# Mutating a minibinder against a bacilliredoxin

The target is a bacterial bacilliredoxin of the BrxA/BrxB family.

Target sequence: MYPEEMTKPMRLELVESGVTELVTAADVARELDNAKGTAVVLINSVCGCAAGAARPGYLMAKEALEAQPDRWLTAFAGVHKEAVDAVRARVPAPPSSPCIVLFKDGKPVTMMHRSDIEVRNAQGVAGVLEAMFREFCRVEAKS

Starting minibinder: SAEAIMRRAEARAEEFKELARNAKSLQEAEAIAEDLPDMMVSFYDEIEEYTEENGMDPLPYYKQLFAWEQEVQAVFAKRFHELYDEENQ

The predicted pose of the binder on its target:
């Protein structure tokens, strides 16, 4: 696997903002095999498009969008192999990293592939997530 | 030796750059790029084992491996942009 100290800043960027990190296949089953609600998963990566677009766009969406999934999840390609493999087993598409997959009631409903992320900045990624969440997720109740 | 491991890693990184430049579709480029993490991880594992057995600091080698991987990723980034424009006009 990638050395833990090398990926730690990339992982903490998400975890410190309240994204749940998936490490095991059991973590994935617990979070994705739920028959109710929505979950978004970022397959995190060491690539520049993850650093410049996927991670900051994911967090921008989490902080600002009105329509939101119930859960924000991540697994790191090359680090969390068991979790990444388990997420991919549930997605009827070729492996892609970074990628963002939206699940509704335990089923994958839409996905941003690496090729979709690569051509966008962080704001562009958040914009695509906005469209996904408006279609499949509830608007968050604000105080 | 560590130098032999690093020469193989550099050669594989150069192979991946060539594969990226020659990819003919987003699907092909993405499939090739998805093999990159496992390939690079294999060299991190070899360096970790070698440096542990020989009482060496692995950090300079990890930094070089990371730099080569970022070079390969930049070539993929350029190719993804080219192919995306072609496929989406």
């Amino acid at each position: 696997m990638y050395p833990e100290e090398m990926t730690k800043p990339m992982r903490l960027e998400l975890v410190e903002s309240g994204v749940t990190e998936l490490v095991t296949a059991a973590d994935v089953a617990r979070e994705l095999d739920n028959a109710k609600g929505t979950a978004v998963v970022l397959i995190n990566s060491v690539c520049g498009c993850a650093a410049g677009a996927a991670r900051p766009g994911y967090l921008m969406a989490k902080e600002a969008l009105e329509a939101q999934p119930d859960r924000w999840l991540t697994a790191f390609a090359g680090v969390h192999k068991e979790a990444v493999d388990a997420v991919r087993a549930r997605v009827p598409a070729p492996p892609s990293s970074p990628c963002i997959v939206l699940f509704k009631d335990g089923k994958p409903v839409t996905m941003m592939h690496r090729s979709d992320i690569e051509v966008r900045n962080a704001q562009g990624v958040a914009g695509v997530l906005e469209a996904m969440f408006r279609e499949f997720c509830r608007v968050e109740a604000k105080s | 030796s560590a130098e032999a491991i690093m020469r193989r890693a550099e050669a594989r990184a150069e192979e991946f750059k060539e594969l990226a430049r020659n990819a003919k579709s987003l699907q092909e480029a993405e499939a090739i790029a998805e093999d990159l993490p496992d390939m690079m991880v294999s060299f991190y594992d070899e360096i970790e084992e070698y440096t542990e057995e020989n009482g060496m600091d692995p950090l300079p080698y990890y930094k070089q491996l990371f730099a080569w991987e970022q070079e390969v990723q930049a070539v993929f980034a350029k190719r993804f942009h080219e192919l995306y424009d072609e496929e989406n006009q």

Every structure and binding effect here is a computer prediction, not a measurement.

## Met40Glu + Asp45Met + Phe66Ile

Problem: The starting minibinder is the first baseline. Its Met40 grazes target Tyr2, Asp45 hydrogen-bonds to the backbone of target Met1, and Phe66 rests against target Met6 and Met10. What happens when all three change?

Solution: The candidate is predicted to bind much more weakly, and cannot be placed reliably on the target. Losing a hydrogen bond and an aromatic ring may both contribute.

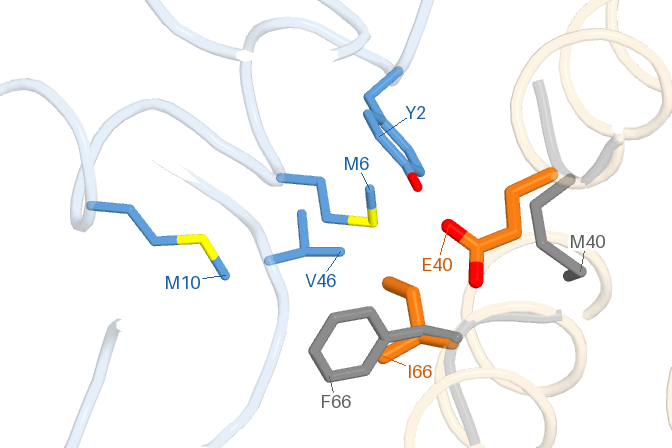
Phe66Ile and Met40Glu overlaid on the baseline pose, with old side chains gray, new ones orange, and target Tyr2, Met6 and Met10 blue. These views use one predicted model apiece and draw its polar contacts as dashes; the text follows the consensus of the predictions, so the two can differ.

## Glu34Asp + Tyr44Ala + Glu69Arg

Problem: Binder Glu34 forms a salt bridge with target Arg88 and hydrogen-bonds to target Ser97. Tyr44 covers target Tyr2, Pro3 and Met6, while Glu69 hydrogen-bonds to that same tyrosine. How do two shorter side chains and a charge reversal fare?

Solution: Predicted binding is far weaker, with no dependable pose. Shorter side chains may miss their partners, and arginine cannot accept hydrogen bonds as glutamate does.

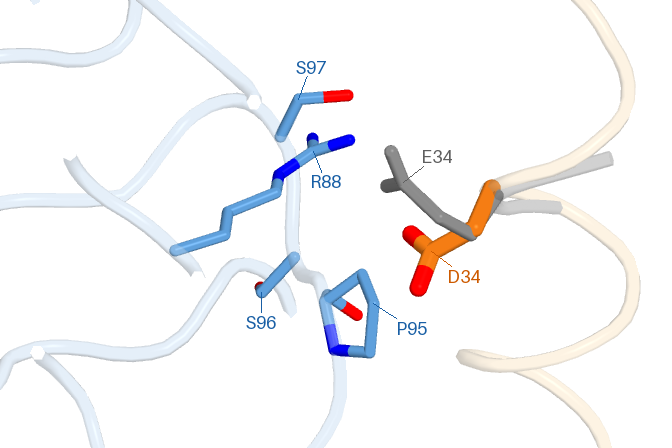
Glu34Asp overlaid on the baseline pose near target Arg88 and Ser97.

## Tyr44Phe + Gln73Asn + Glu86Leu

Problem: Binder Tyr44 sits against target Tyr2, Pro3 and Met6. Gln73 touches target Cys47 and hydrogen-bonds to target Arg114; Glu86 has no lasting partner. What follows from removing a hydroxyl, a methylene and a charge?

Solution: This candidate is predicted to bind more tightly and becomes the baseline. Phe44 and Asn73 keep the old contacts, Leu86 gains none, and binder Pro37 eases off target Tyr2. The contacts do not explain the gain.

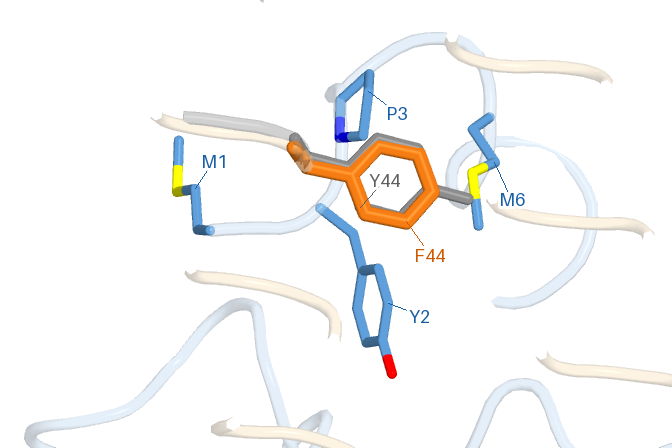
Tyr44Phe beside target Tyr2, Pro3 and Met6.

## Asp45Asn + Gln70Gly + Phe80Gly

Problem: Binder Asp45 and Gln70 hydrogen-bond to the target backbone at Met1 and Val46, respectively. Phe80 lies against target Arg114, Ser115 and Glu118. Can an amide and two glycines serve instead?

Solution: Much weaker binding is predicted, and the pose is uncertain. Glycine removes side-chain contacts and tends to destabilize helices, so the binder's third helix may suffer in both ways.

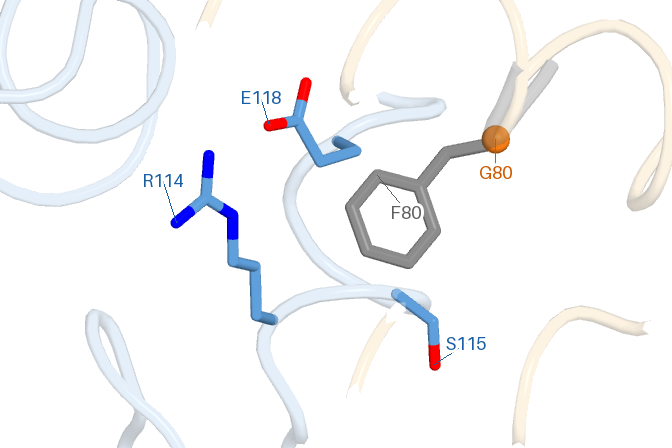
Phe80Gly overlaid on the baseline pose near target Arg114, Ser115 and Glu118.

## Leu26Ala + Phe80Tyr

Problem: Binder Leu26 brushes target Ser115, which Phe80 also contacts along with target Arg114 and Glu118. What comes of trimming one and adding a hydroxyl to the other?

Solution: The pair is predicted to bind more weakly. Both positions keep their partners, leaving the cause unclear.

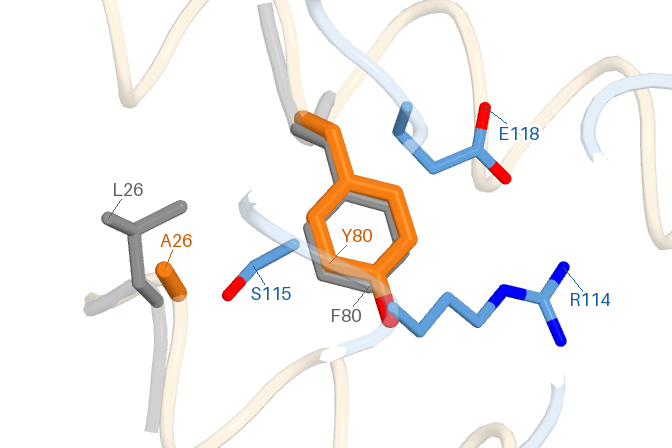
Phe80Tyr and Leu26Ala with target Arg114, Ser115 and Glu118.

## Arg12Lys + Glu69Gln + His81Lys

Problem: Arg12, in the binder's first helix, has no steady target partner. Glu69 hydrogen-bonds to target Tyr2, and His81 leans on target Val119. Do these polar swaps matter?

Solution: The candidate is predicted to bind far more weakly, without a trustworthy pose. Neutralizing Glu69 could weaken its hydrogen bond, though that mutation is not tested alone.

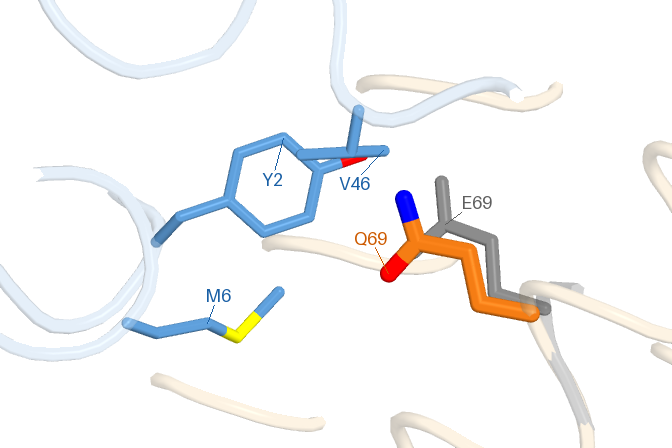
Glu69Gln overlaid on the baseline pose near target Tyr2, Met6 and Val46.

## Phe44Tyr + His81Lys

Problem: Binder Phe44 covers target Tyr2, Pro3 and Met6, and His81 meets target Val119. What if the original tyrosine returns alongside Lys81?

Solution: Predicted binding is about the same, so the baseline stays. Tyr44 keeps the ring's contacts, while Lys81 only skims target Glu118 and Val119. This apparent tolerance of lysine points further toward Glu69Gln as the previous candidate's difficulty.

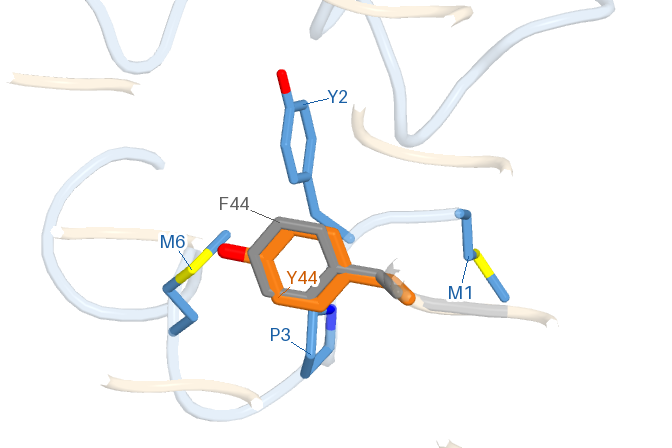
Phe44Tyr beside target Tyr2, Pro3 and Met6.

## Asp45Gln + Phe66Tyr + Phe76Trp

Problem: Binder Asp45 bonds to the backbone of target Met1, Phe66 contacts target Met6 and Met10, and Phe76 grazes target Arg114. How do larger side chains fit?

Solution: They are predicted to weaken binding greatly. Trp76 settles against target Arg114 and Glu118, but binder Glu30 and Asn73 lose their hydrogen bonds to that arginine. Gln45 gives up the backbone bond, and Tyr66 loses target Met10. The added packing seemingly cannot repay these losses.

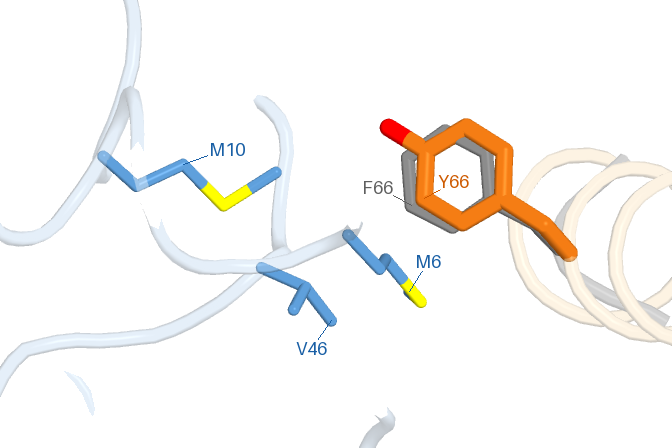
Phe66Tyr with target Met6, Met10 and Val46.

## Tyr62Arg + Gln70Ser + Phe76Gln

Problem: Along the binder's third helix, Tyr62 touches target Pro3, Gln70 bonds to the backbone of target Val46, and Phe76 brushes target Arg114. What does this more polar set do?

Solution: It is predicted to bind more weakly. Arg62 keeps the proline contact, but Ser70, probably too short, has no steady partner. Gln76 gains a hydrogen bond to target Arg114 as binder Asn73 loses its own, suggesting an exchange with little net benefit.

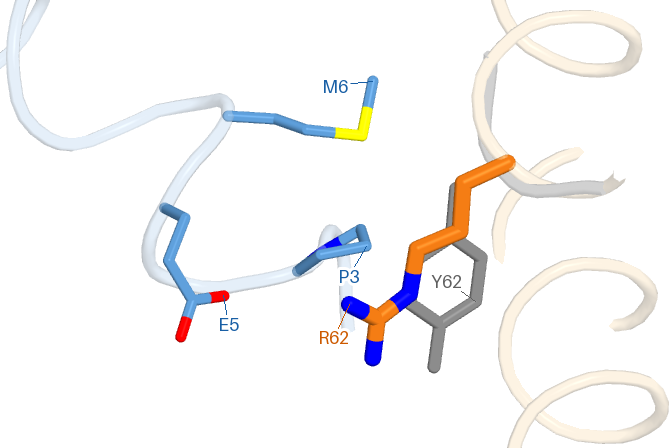
Tyr62Arg near target Pro3, Glu5 and Met6.

## Val41Ile + Ala77Tyr

Problem: Binder Val41 rests on target Met1 and Tyr2, while Ala77 just reaches target Glu118. What does extra bulk bring?

Solution: Weaker binding is predicted, and the pose shifts. Ile41 keeps its partners; Tyr77 meets target Gly48, Cys49 and Gly52 and bonds to the backbone of target Arg120. However, binder Glu34 loses its salt bridge, and Glu30 loses hydrogen bonds and approaches the like-charged target Glu118. The large ring may gain its contacts by displacing the binder.

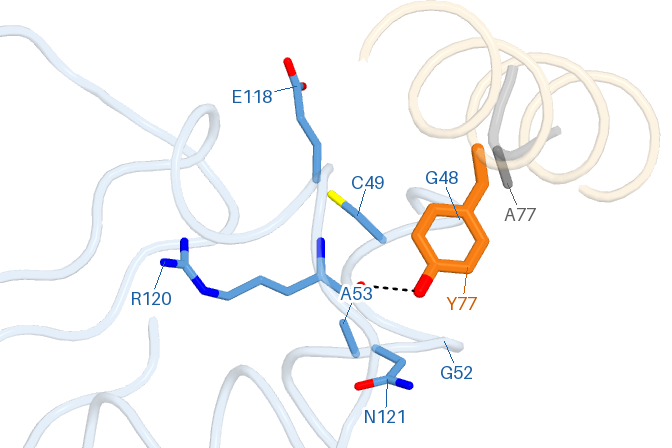
Ala77Tyr near target Gly48, Cys49, Gly52 and Arg120, with the old binder overlaid on the new pose.

## Phe44Ile + Phe66Gly

Problem: Both binder rings touch target Met6, with Phe44 also covering target Tyr2 and Pro3, and Phe66 target Met10. What happens without them?

Solution: The candidate is predicted to bind more weakly. Ile44 retains target Tyr2 and Pro3, but Gly66 makes no lasting contact. Neither reaches the methionines, which likely costs hydrophobic burial.

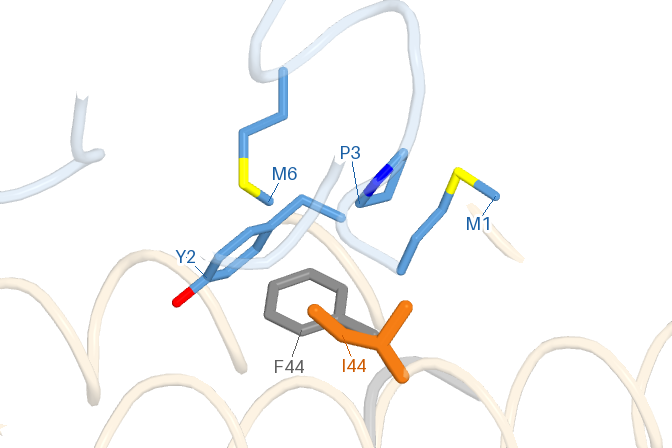
Phe44Ile beside target Tyr2, Pro3 and Met6.

## Glu30Arg + Glu34Gln + Pro37Glu

Problem: Binder Glu30 hydrogen-bonds to target Ser96, Ser115 and the Arg114 backbone. Glu34 pairs with target Arg88, and Pro37 skims target Tyr2 and Ser97. How does rearranging the second helix's charges play out?

Solution: Predicted binding drops sharply, and no reliable pose emerges. Replacing two acids near target arginines plausibly disrupts the polar network, but the individual effects cannot be separated.

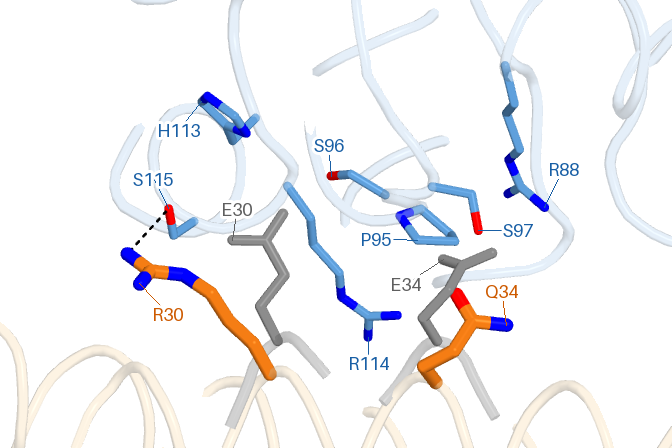
Glu30Arg and Glu34Gln with target Arg88, Ser96, Ser97, Arg114 and Ser115.

## Gln70Arg + Tyr84Trp

Problem: Binder Gln70 bonds to the backbone of target Val46, and Tyr84 lies against target Val119. Do bigger residues suit these spots?

Solution: This pair is predicted to bind much more weakly. Trp84 keeps the valine contact, whereas Arg70 finds no steady partner. A long, charged side chain may fit poorly there, although the contacts hardly explain so large a drop.

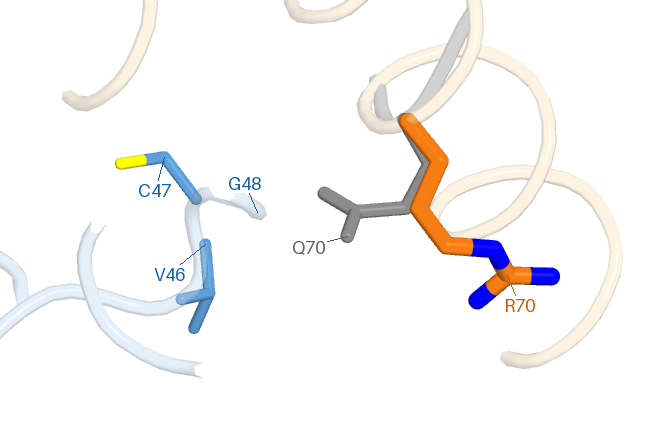
Gln70Arg near target Val46, Cys47 and Gly48.

## Glu30Asp + Glu69Gln

Problem: Binder Glu30 hydrogen-bonds to target Ser96, Ser115 and the Arg114 backbone, and Glu69 to target Tyr2. Can close chemical relatives stand in?

Solution: Far weaker binding is predicted, with no convincing placement. Aspartate preserves charge but loses reach, while glutamine preserves reach but loses charge. Either could matter, and both candidates carrying Glu69Gln fare poorly.

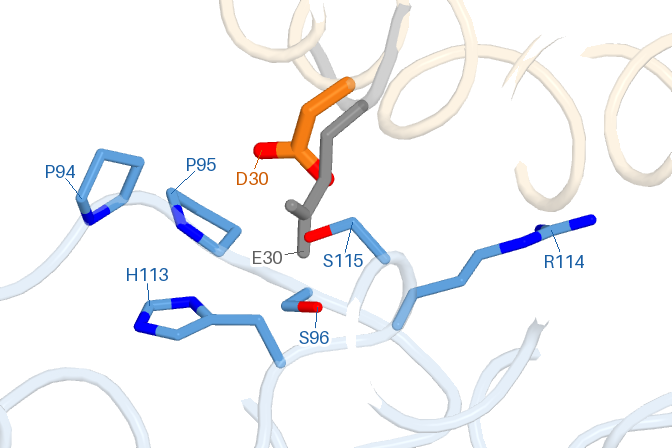
Glu30Asp overlaid on the baseline pose near target Ser96, Arg114 and Ser115.

## Phe66Tyr + Asn73Ala

Problem: Binder Phe66 contacts target Met6 and Met10, while Asn73 touches target Cys47 and hydrogen-bonds to target Arg114. What comes of adding a hydroxyl and removing an amide?

Solution: The result is predicted to bind much more weakly. Tyr66 still meets both methionines, but Ala73 only grazes its partners. The missing hydrogen bond is one plausible cause; a hydroxyl in a greasy patch is another.

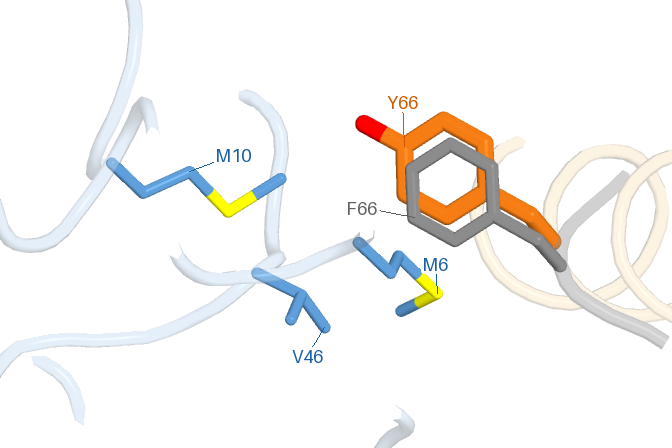
Phe66Tyr beside target Met6, Met10 and Val46.

## Phe44Tyr + Tyr62Arg

Problem: Binder Phe44 and Tyr62 both touch target Pro3, near the target's N terminus. How does this region respond to more polar partners?

Solution: Predicted binding is essentially unchanged, and the baseline stays. Both positions keep their packing, and Arg62 adds a salt bridge to target Glu5. Binder Gln70 loses its backbone hydrogen bond, perhaps offsetting that gain.

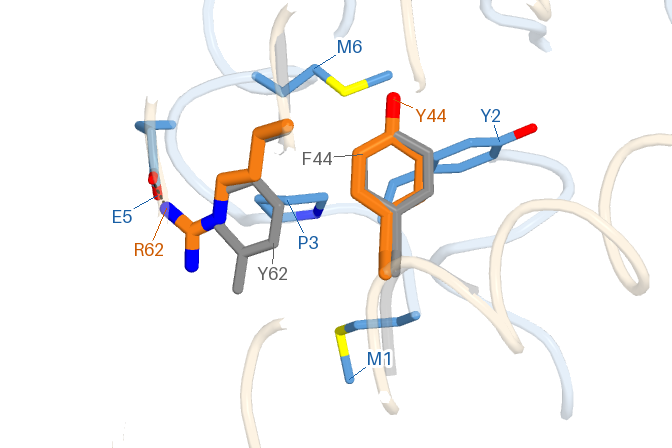
Phe44Tyr and Tyr62Arg with target Tyr2, Pro3, Glu5 and Met6.

## Pro37Glu + Phe76Leu

Problem: Binder Pro37 lightly touches target Tyr2 and Ser97, as Phe76 does target Arg114. What happens when these marginal contacts change?

Solution: The candidate is predicted to bind more tightly and becomes the baseline. Glu37 nestles against target Tyr2 and Ala77 and hydrogen-bonds to target Ser97, while Leu76 remains marginal. Binder Glu30 and Ala33 gain packing against target Ser115 and Arg114, respectively. The new contacts and the removal of a proline from a helix may both help, though Leu76 could contribute too.

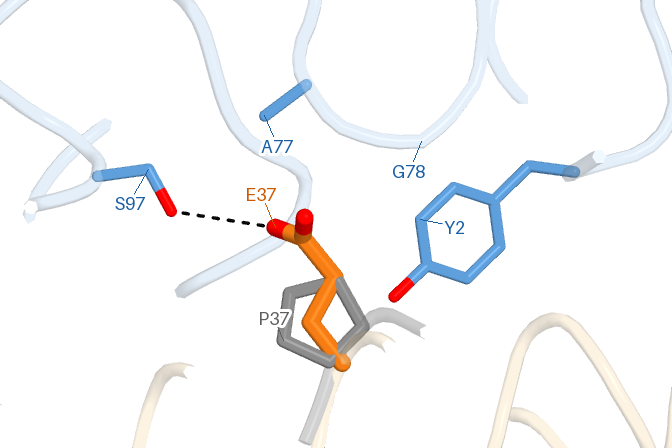
Pro37Glu with target Tyr2, Ala77, Gly78 and Ser97.

## Asp45Glu + Ala77Ser

Problem: Binder Asp45 bonds to the backbone of target Met1, and binder Ala77 brushes target Glu118. What do a longer acid and a small hydroxyl offer?

Solution: Binding is predicted to stay about level, so neither is carried forward. Glu45 preserves the backbone bond, and Ser77 adds a hydrogen bond to target Glu118. That bond may merely replace one with water.

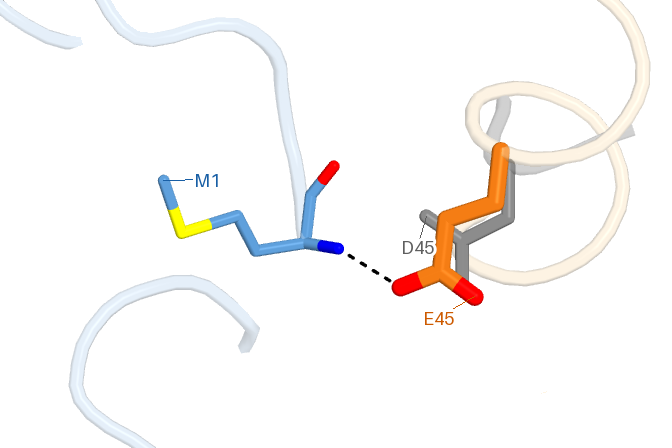
Asp45Glu beside target Met1.

## Glu34Pro + Glu37Gln

Problem: Both binder glutamates hydrogen-bond to target Ser97, and Glu34 also pairs with target Arg88. What if both become neutral?

Solution: This candidate is predicted to bind more weakly. Pro34 touches only target Pro95, while Gln37 lies against target Tyr2, Ala77 and Gly78. Losing the salt bridge and the serine bonds probably matters, and proline may also strain the helix.

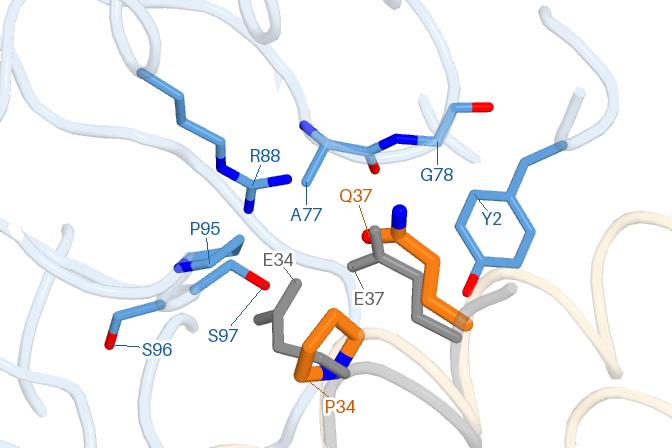
Glu37Gln and Glu34Pro with target Tyr2, Arg88, Pro95 and Ser97.

## The resulting design: Pro37Glu + Tyr44Phe + Gln73Asn + Phe76Leu + Glu86Leu

The best design carries these five mutations. It is predicted to bind more tightly than the starting minibinder, with a confidently modelled interface.

Final sequence: SAEAIMRRAEARAEEFKELARNAKSLQEAEAIAEDLEDMMVSFFDEIEEYTEENGMDPLPYYKQLFAWEQEVNAVLAKRFHELYDLENQ

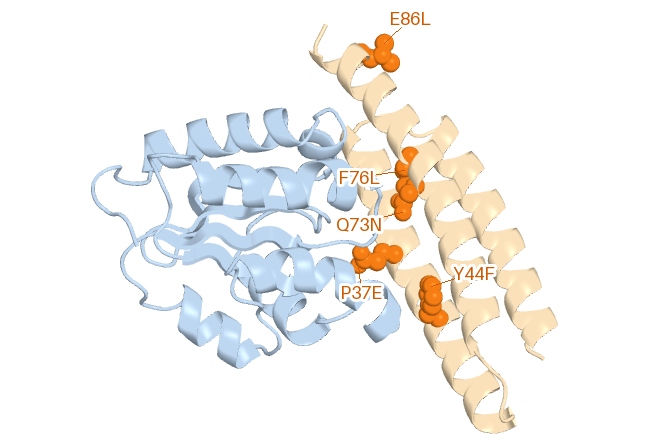
The final complex, with the target pale blue, the binder pale orange and the mutated side chains as orange spheres.

## What this target wants from a binder

The predictions favor glutamates at binder positions 30, 34 and 37, where they reach target Arg88, Ser96, Ser97, Ser115 and nearby backbone. Over the target's hydrophobic N-terminal patch, they favor aromatic rings: phenylalanine or tyrosine at binder position 44, and phenylalanine at 66. Beside these, either acid serves at 45, while glutamate appears preferred at 69, facing target Tyr2.

Further along the binder's third helix, the favored design uses amides, with Gln70 reaching the backbone of target Val46 and Asn73 reaching target Arg114. It keeps position 77 small and lays Phe80 across target Arg114, Ser115 and Glu118. Binder positions 62 and 81 appear more forgiving.

The predictions argue against shortening or neutralizing the interface glutamates, stripping the rings at 44, 66 or 80, placing glycine or proline in the contact helices, and adding bulk at 76 or 77. Because the mutations come in groups, these preferences remain inferences. Across the candidates, a new contact seems to help only when the existing polar network survives.